The target is a Ppx/GppA phosphatase domain-containing protein from Comamonadaceae.

Target sequence: MNAPALPSTLHLAIGTAETTAVLSLPDGSEQRWRLPIGLGTLWPVPVSKQGPSALAIEHAIQTVEDAIQPLAGHIPAGARLGVAAGAMAPLQRAGAIWGLTHEAIPLAQIEREYQQLAARAVGAPQAHGSGFDDPAGDALVLILRECLHHLGFDAVHLTAA

Starting minibinder: PPSPNERRRRAREAAYRPYRFVERGLFEAAGRAGSYEEAERLMREIDDLTEFMLELLRRIKAM

Here is the predicted structure of the unmutated complex.
Amino acid sequence: MNAPALPSTLHLAIGTAETTAVLSLPDGSEQRWRLPIGLGTLWPVPVSKQGPSALAIEHAIQTVEDAIQPLAGHIPAGARLGVAAGAMAPLQRAGAIWGLTHEAIPLAQIEREYQQLAARAVGAPQAHGSGFDDPAGDALVLILRECLHHLGFDAVHLTAA
Amino acid sequence: PPSPNERRRRAREAAYRPYRFVERGLFEAAGRAGSYEEAERLMREIDDLTEFMLELLRRIKAM
Repeated sequence: MNAPALPSTLHLAIGTAETTAVLSLPDGSEQRWRLPIGLGTLWPVPVSKQGPSALAIEHAIQTVEDAIQPLAGHIPAGARLGVAAGAMAPLQRAGAIWGLTHEAIPLAQIEREYQQLAARAVGAPQAHGSGFDDPAGDALVLILRECLHHLGFDAVHLTAA
Repeated sequence: PPSPNERRRRAREAAYRPYRFVERGLFEAAGRAGSYEEAERLMREIDDLTEFMLELLRRIKAM
């Protein structure tokens, strides 16, 4: 009666053009979605040296929102959002203070990274101090932010690849 | 009656939706700003709004 319940997990395999989402339930069953979003498809090509524009960011937010909408309503209470630790490498390569020594990246940290991206887009770099622009990393942050908010997660949990 | 987790989920949605509406408007305005000073001011307003939203989510989690 007080035995711990195994949490459901939504795992994202975020590729260049496509993301596979796999929901694993406590009974061992799975549901799968193929989402038409990835690290290489959110920004117009070529990407500006300053990163995506404010318009491009709002457009990408809408693209991600539309892509993840089919998952809405399928996420059980208490589920965890999981990604492979290697999927965070773009942020690590950008010199982020995010070393992958944490078991989970909280929503507040993802939100801070998004705010740096947004500030760069409108020409306000002093507002955030530092950070490196990397189009794949920017896309990763945006995908994770929208998933956390719209699907109701508090953190991104790092899993083994 | 809805479970504690469902009530928390609904409260999160109720906090985020109006925040995102306002954030989007401020961000669009910052992108159209005629000076770096105005863009920076609008982004600072977004920062304040975001911190408030994150505090609400923290309190909802603690419910």

Every structure and every effect on binding described here is a computer prediction, not a measurement.

## Mutant 1: Tyr36 and Leu54

Would swapping the binder's tyrosine 36 to glutamine and leucine 54 to phenylalanine likely compromise its hold on the target?

Result: Yes, the predicted hold loosens, so the starting design remains the incumbent, our best so far.

Gln36 only grazes target Gly123, where tyrosine rested, and Phe54 trades target Leu107 for Glu111. Binder Arg12 also loses its salt bridge to target Asp154. Either swap could be responsible.

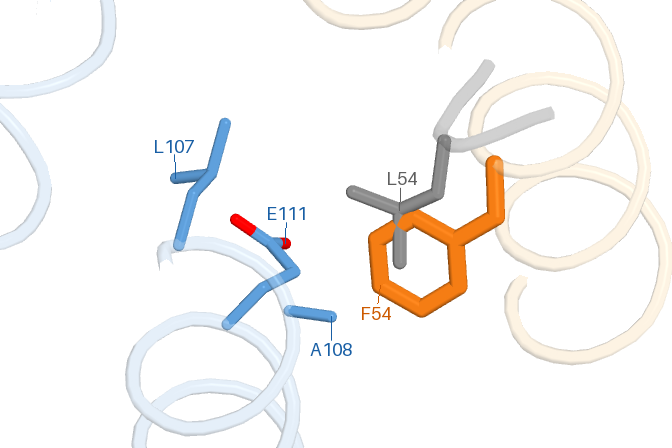
Leucine 54 to phenylalanine beside target Leu107, Ala108 and Glu111, with the old side chain gray, the new one orange and target residues blue. Throughout, dashed lines are the polar contacts of just the one model drawn; some don't hold up in repeat predictions, and the text doesn't count them.

## Mutant 2: Arg20 and Phe27

Does swapping arginine 20 to lysine and phenylalanine 27 to histidine bring stronger binding than the incumbent's?

Result: No, predicted binding weakens sharply.

In the incumbent, Arg20 pairs with target Glu58, while Phe27 nestles among target Ala54, Ile57, Glu58, Ala118 and Val122. Polar histidine may suit that mostly greasy patch poorly, but the mutant cannot be placed reliably, so its contacts are unknown.

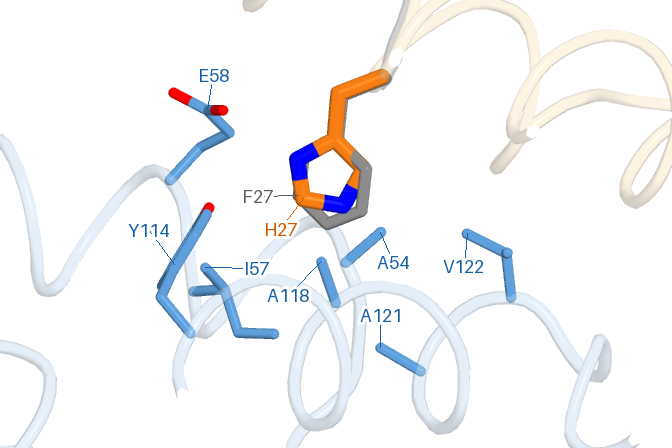
Phenylalanine 27 to histidine, overlaid on the incumbent's pose near target Ile57, Ala118 and Val122.

## Mutant 3: Tyr16 and Phe27

With tyrosine 16 to methionine and phenylalanine 27 to glutamate, is the binder stronger or weaker?

Result: Much weaker, by prediction.

No dependable bound arrangement emerges. The swaps remove the ring lying against target His149 and His150 and the ring in the greasy patch. Burying glutamate's charge there would probably be costly, though this pair cannot isolate that effect.

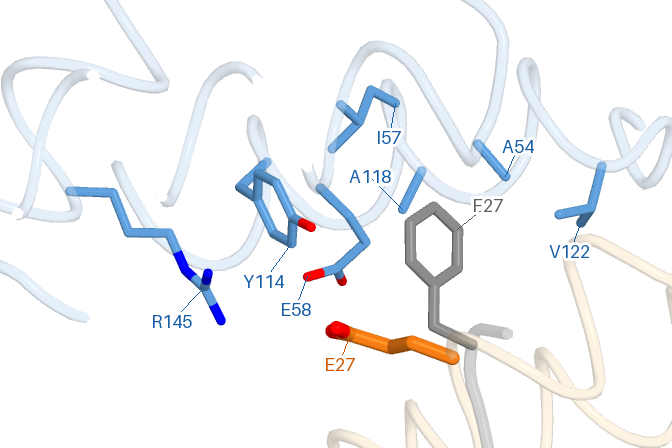
Phenylalanine 27 to glutamate, overlaid on the incumbent's pose near target Glu58, Ala118 and Val122.

## Mutant 4: Gly25 and Leu57

Do glycine 25 to alanine and leucine 57 to isoleucine make a poorer binder?

Result: No, a better one is predicted, and both swaps join the incumbent.

Ile57 settles against target Leu107, which leucine only brushed. Position 25 has no lasting target contact either way, but alanine generally steadies a helix better than glycine, so either swap might help. Elsewhere, binder Arg9 gains a hydrogen bond to the backbone of target Ile75, while binder Tyr19 loses its bond to target Glu111.

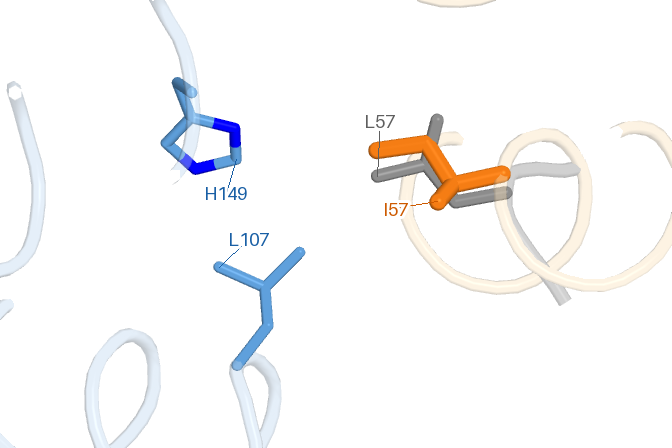
Leucine 57 to isoleucine beside target Leu107 and His149.

## Mutant 5: Arg20 and Glu40

Would arginine 20 to lysine with glutamate 40 to aspartate compromise the hold?

Result: Yes, the hold is expected to slacken.

Both swaps preserve charge, yet the contacts move. Arg20 reached target Glu58 and Ile61, whereas Lys20 pairs with target Glu65 and Glu146. Asp40 sits more snugly against target Pro125. Binder Arg24 also stops leaning on Glu58, so lost contact around that residue may matter.

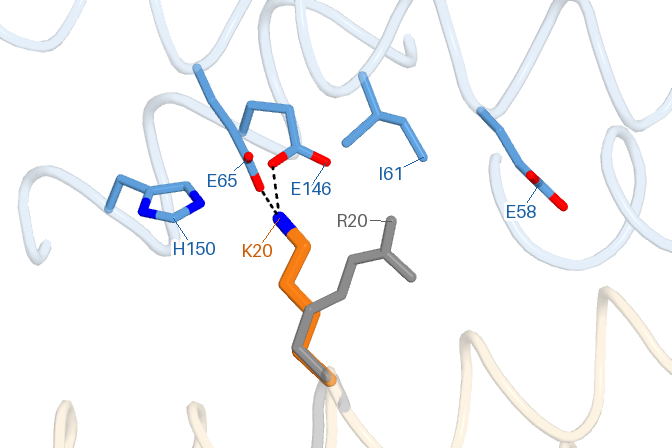
Arginine 20 to lysine among target Glu58, Ile61, Glu65 and Glu146.

## Mutant 6: Phe27

Does phenylalanine 27 to tyrosine strengthen binding?

Result: No, computed binding falls steeply.

Tyr27 keeps target Ala118 and Val122 and hydrogen-bonds to target Gln115, but leaves Ala54, Ile57 and Glu58. The only chemical difference is a hydroxyl, which plausibly draws the ring from its nonpolar seat toward a polar partner. A new hydrogen bond need not be a net gain.

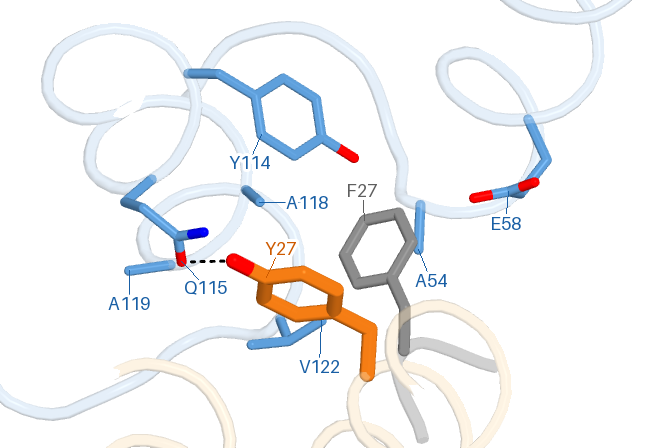
Phenylalanine 27 to tyrosine near target Ala54, Gln115, Ala118 and Val122.

## Mutant 7: Glu23

Is the glutamate 23 to tyrosine mutant stronger or weaker than the incumbent?

Result: Far weaker, according to the prediction.

Glu23 sits near the like charge of target Glu111, but it also forms a salt bridge with target Arg145 and a hydrogen bond with target Gln115. The mutant finds no convincing placement, perhaps because tyrosine removes the charge, adds bulk, or both.

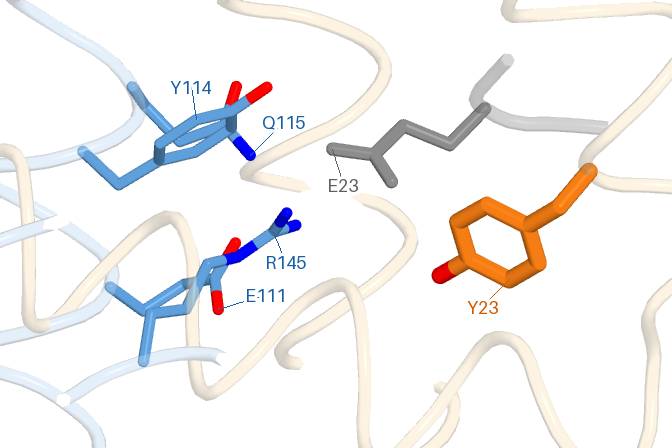
Glutamate 23 to tyrosine, overlaid on the incumbent's pose near target Glu111, Gln115 and Arg145.

## Mutant 8: Glu6 and Phe27

Is the binder poorer with glutamate 6 to serine and phenylalanine 27 to leucine?

Result: Yes, it is modelled as poorer.

Ser6 gives up only a faint touch on target Ala77. Leu27 retains target Ala54, Ala118 and Val122 but misses Ile57 and Glu58. The setback is milder than in mutants with polar groups at 27, suggesting that leucine has suitable chemistry but too little reach.

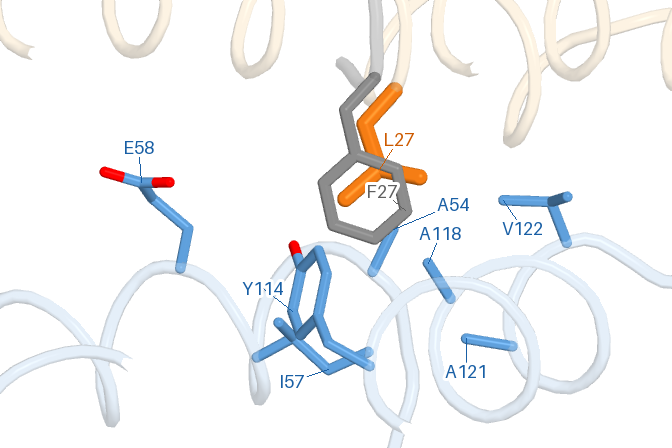
Phenylalanine 27 to leucine among target Ala54, Ile57, Ala118 and Val122.

## Mutant 9: Met53

Would methionine 53 to histidine loosen the binder's hold?

Result: Unlikely; the predicted hold tightens, and His53 joins Ala25 and Ile57 in the incumbent.

Histidine only skims target His149, where methionine lay, but the whole binder shifts. Its Asn5, Glu13 and Tyr16 gain hydrogen bonds to the target's Ile75 backbone, His150 and Glu146, respectively, while its Arg9 and Arg12 lose polar contacts. The benefit may come from this repositioning.

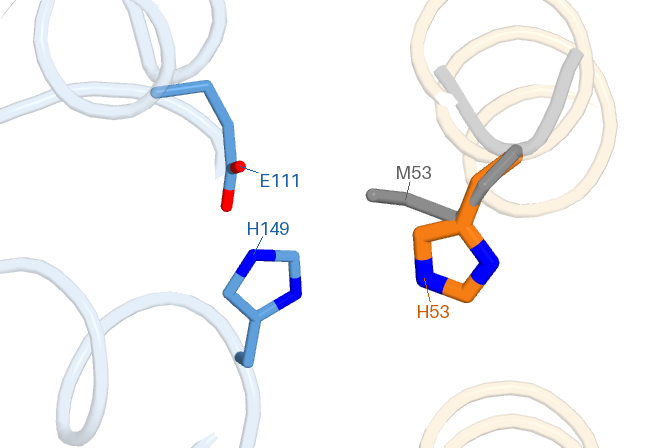
Methionine 53 to histidine beside target Glu111 and His149.

## Mutant 10: Tyr36

Does tyrosine 36 to arginine bring stronger binding?

Result: No; predicted binding roughly matches that of the incumbent, which stays.

Tyr36 rests against target Pro125, while arginine hardly reaches it. Binder Ile46 also slips off target Gln115. Neither contact appears essential here.

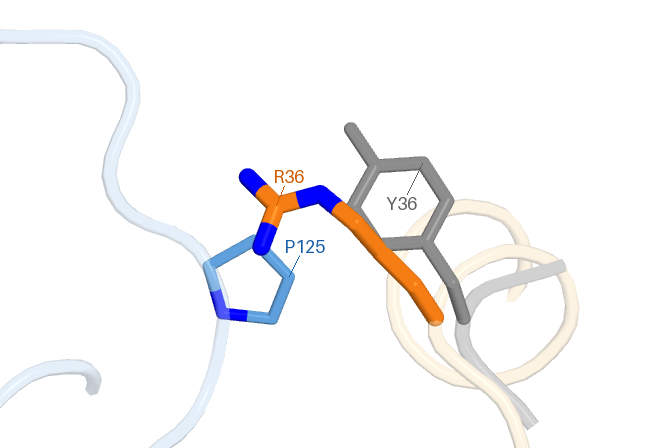
Tyrosine 36 to arginine beside target Pro125.

## Mutant 11: Tyr16 and Ala39

Do tyrosine 16 to lysine and alanine 39 to leucine give a stronger or weaker binder?

Result: A much weaker one is predicted.

Tyr16 hydrogen-bonds to target Glu146 and lies against His149 and His150, while Ala39 fits against target Pro125. Lysine lacks the flat ring and leucine might crowd the proline, but without a trustworthy structure for the mutant, both explanations are guesses.

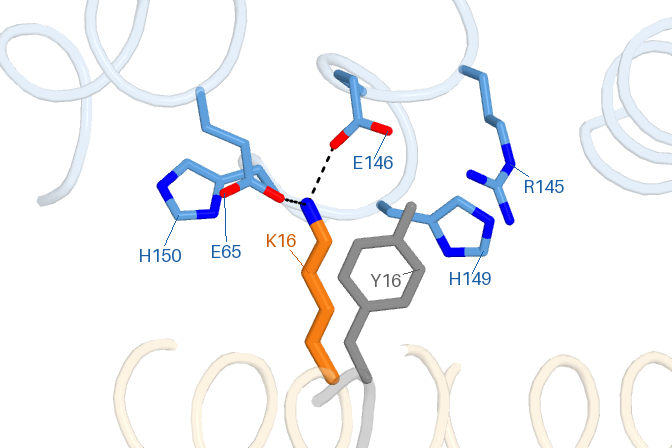
Tyrosine 16 to lysine near target Glu146, His149 and His150.

## Mutant 12: Glu13 and Tyr19

Do glutamate 13 to glutamine and tyrosine 19 to histidine make a poorer binder?

Result: No, it is computed to be about equivalent, and the incumbent stands.

Like glutamate, Gln13 hydrogen-bonds to target His150, though now to its backbone. His19 loses tyrosine's bond to target Glu111. As the binder shifts, its Arg12 gains bonds to the target backbone at Leu148 and Phe153, possibly compensating.

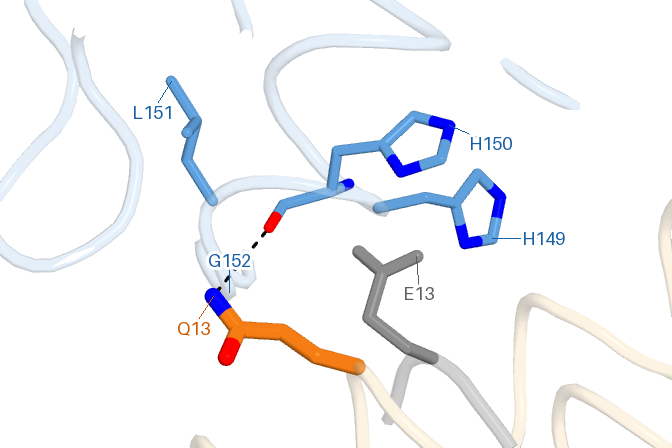
Glutamate 13 to glutamine beside target His149, His150 and Leu151.

## Mutant 13: Arg20

Would arginine 20 to lysine alone compromise the hold?

Result: Unlikely; the modelled hold stays about the same, and the incumbent keeps arginine.

Lysine preserves salt bridges to target Glu65 and Glu146 while giving up Glu58 and Ile61, so positive charge may be enough. That casts suspicion on the accompanying swaps in mutants 2 and 5, although those were made on earlier incumbents.

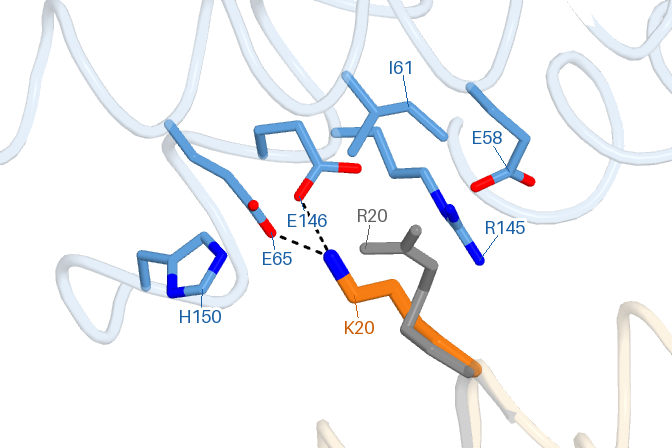
Arginine 20 to lysine near target Glu58, Glu65, Arg145 and Glu146.

## Mutant 14: Asn5 and Asp47

Does asparagine 5 to glutamine with aspartate 47 to glutamate strengthen binding?

Result: No; expected binding is about level, so neither swap is kept.

Each side chain grows by a carbon. Gln5 exchanges the hydrogen bond to target Ile75 for contact with Pro76, and position 47 still only brushes target Gln115. Both sites seem to accommodate the extra length.

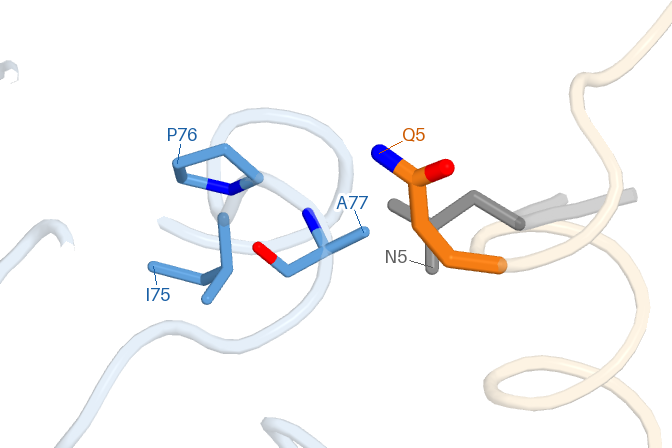
Asparagine 5 to glutamine beside target Ile75, Pro76 and Ala77.

## Mutant 15: Ala30 and Leu54

With alanine 30 to lysine and leucine 54 to glutamine, is the binder stronger or weaker?

Result: Weaker, as modelled.

Lys30 makes fuller contact with target Ala124, but Gln54 largely abandons leucine's place against target Leu107 and Ala108. Mutant 1 also lost packing between position 54 and Leu107, hinting that leucine's shape and greasiness both matter, though each mutant carried another swap.

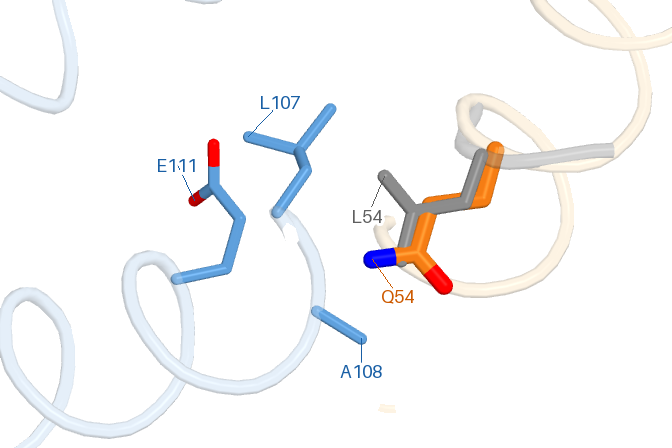
Leucine 54 to glutamine near target Leu107, Ala108 and Glu111.

## Mutant 16: Tyr19 and Ile46

Is the binder poorer with tyrosine 19 to threonine and isoleucine 46 to leucine?

Result: Yes, it is predicted to be poorer, and the incumbent stays.

Short Thr19 loses the hydrogen bond to target Glu111, and Leu46 eases away from target Gln115. The binder shifts, gaining polar contacts at its Arg12 but losing salt bridges at its Arg20 and Arg24. Mutant 12 tolerated losing the Glu111 bond, so that alone is an unlikely explanation.

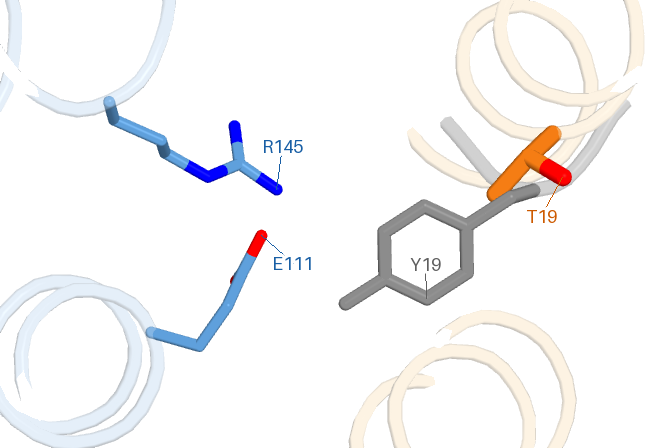
Tyrosine 19 to threonine near target Glu111 and Arg145.

## What this target wants

The best design is mutant 9, which carries glycine 25 to alanine, methionine 53 to histidine and leucine 57 to isoleucine. It is predicted to bind far better than the start, with a confidently modelled interface.

Final sequence: PPSPNERRRRAREAAYRPYRFVERALFEAAGRAGSYEEAERLMREIDDLTEFHLELIRRIKAM

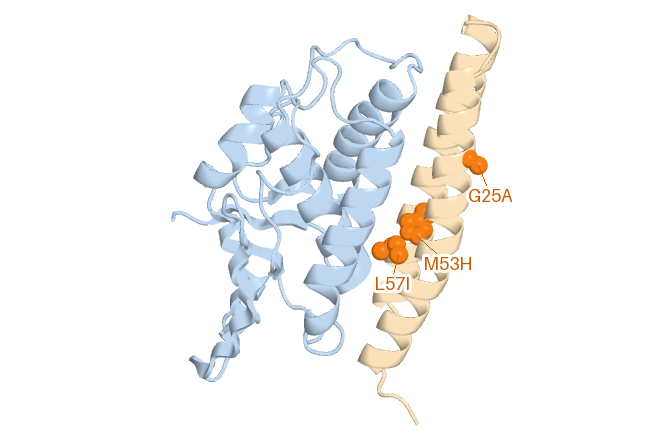
The final complex, with the target pale blue, the binder pale orange and side chains that differ from the start as orange spheres.

On the binder's first helix, the predictions favor a large nonpolar ring at 27, where phenylalanine ends up against target Gln115, Ala118, Ala119 and Val122. They also favor complementary charges: glutamate at 23 facing target Arg145, and arginine or lysine at 20 facing target Glu65 and Glu146. Tyr16 looks worth keeping against target Glu146, His149 and His150, although it was only changed in paired swaps.

On the second helix, they favor histidine at 53 and, more tentatively, branched nonpolar side chains at 54 and 57, near target Leu107. The gain with Ile57 cannot be separated from that of helix-friendly Ala25. Binder positions 5, 13 and 47 appear to accept similar side chains, and 36 accepts arginine.

The predictions argue against polar groups at 27, even a single hydroxyl, and against trading Glu23 for a bulky neutral ring. With less certainty, they also discourage removing the ring at 16 or giving up leucine at 54.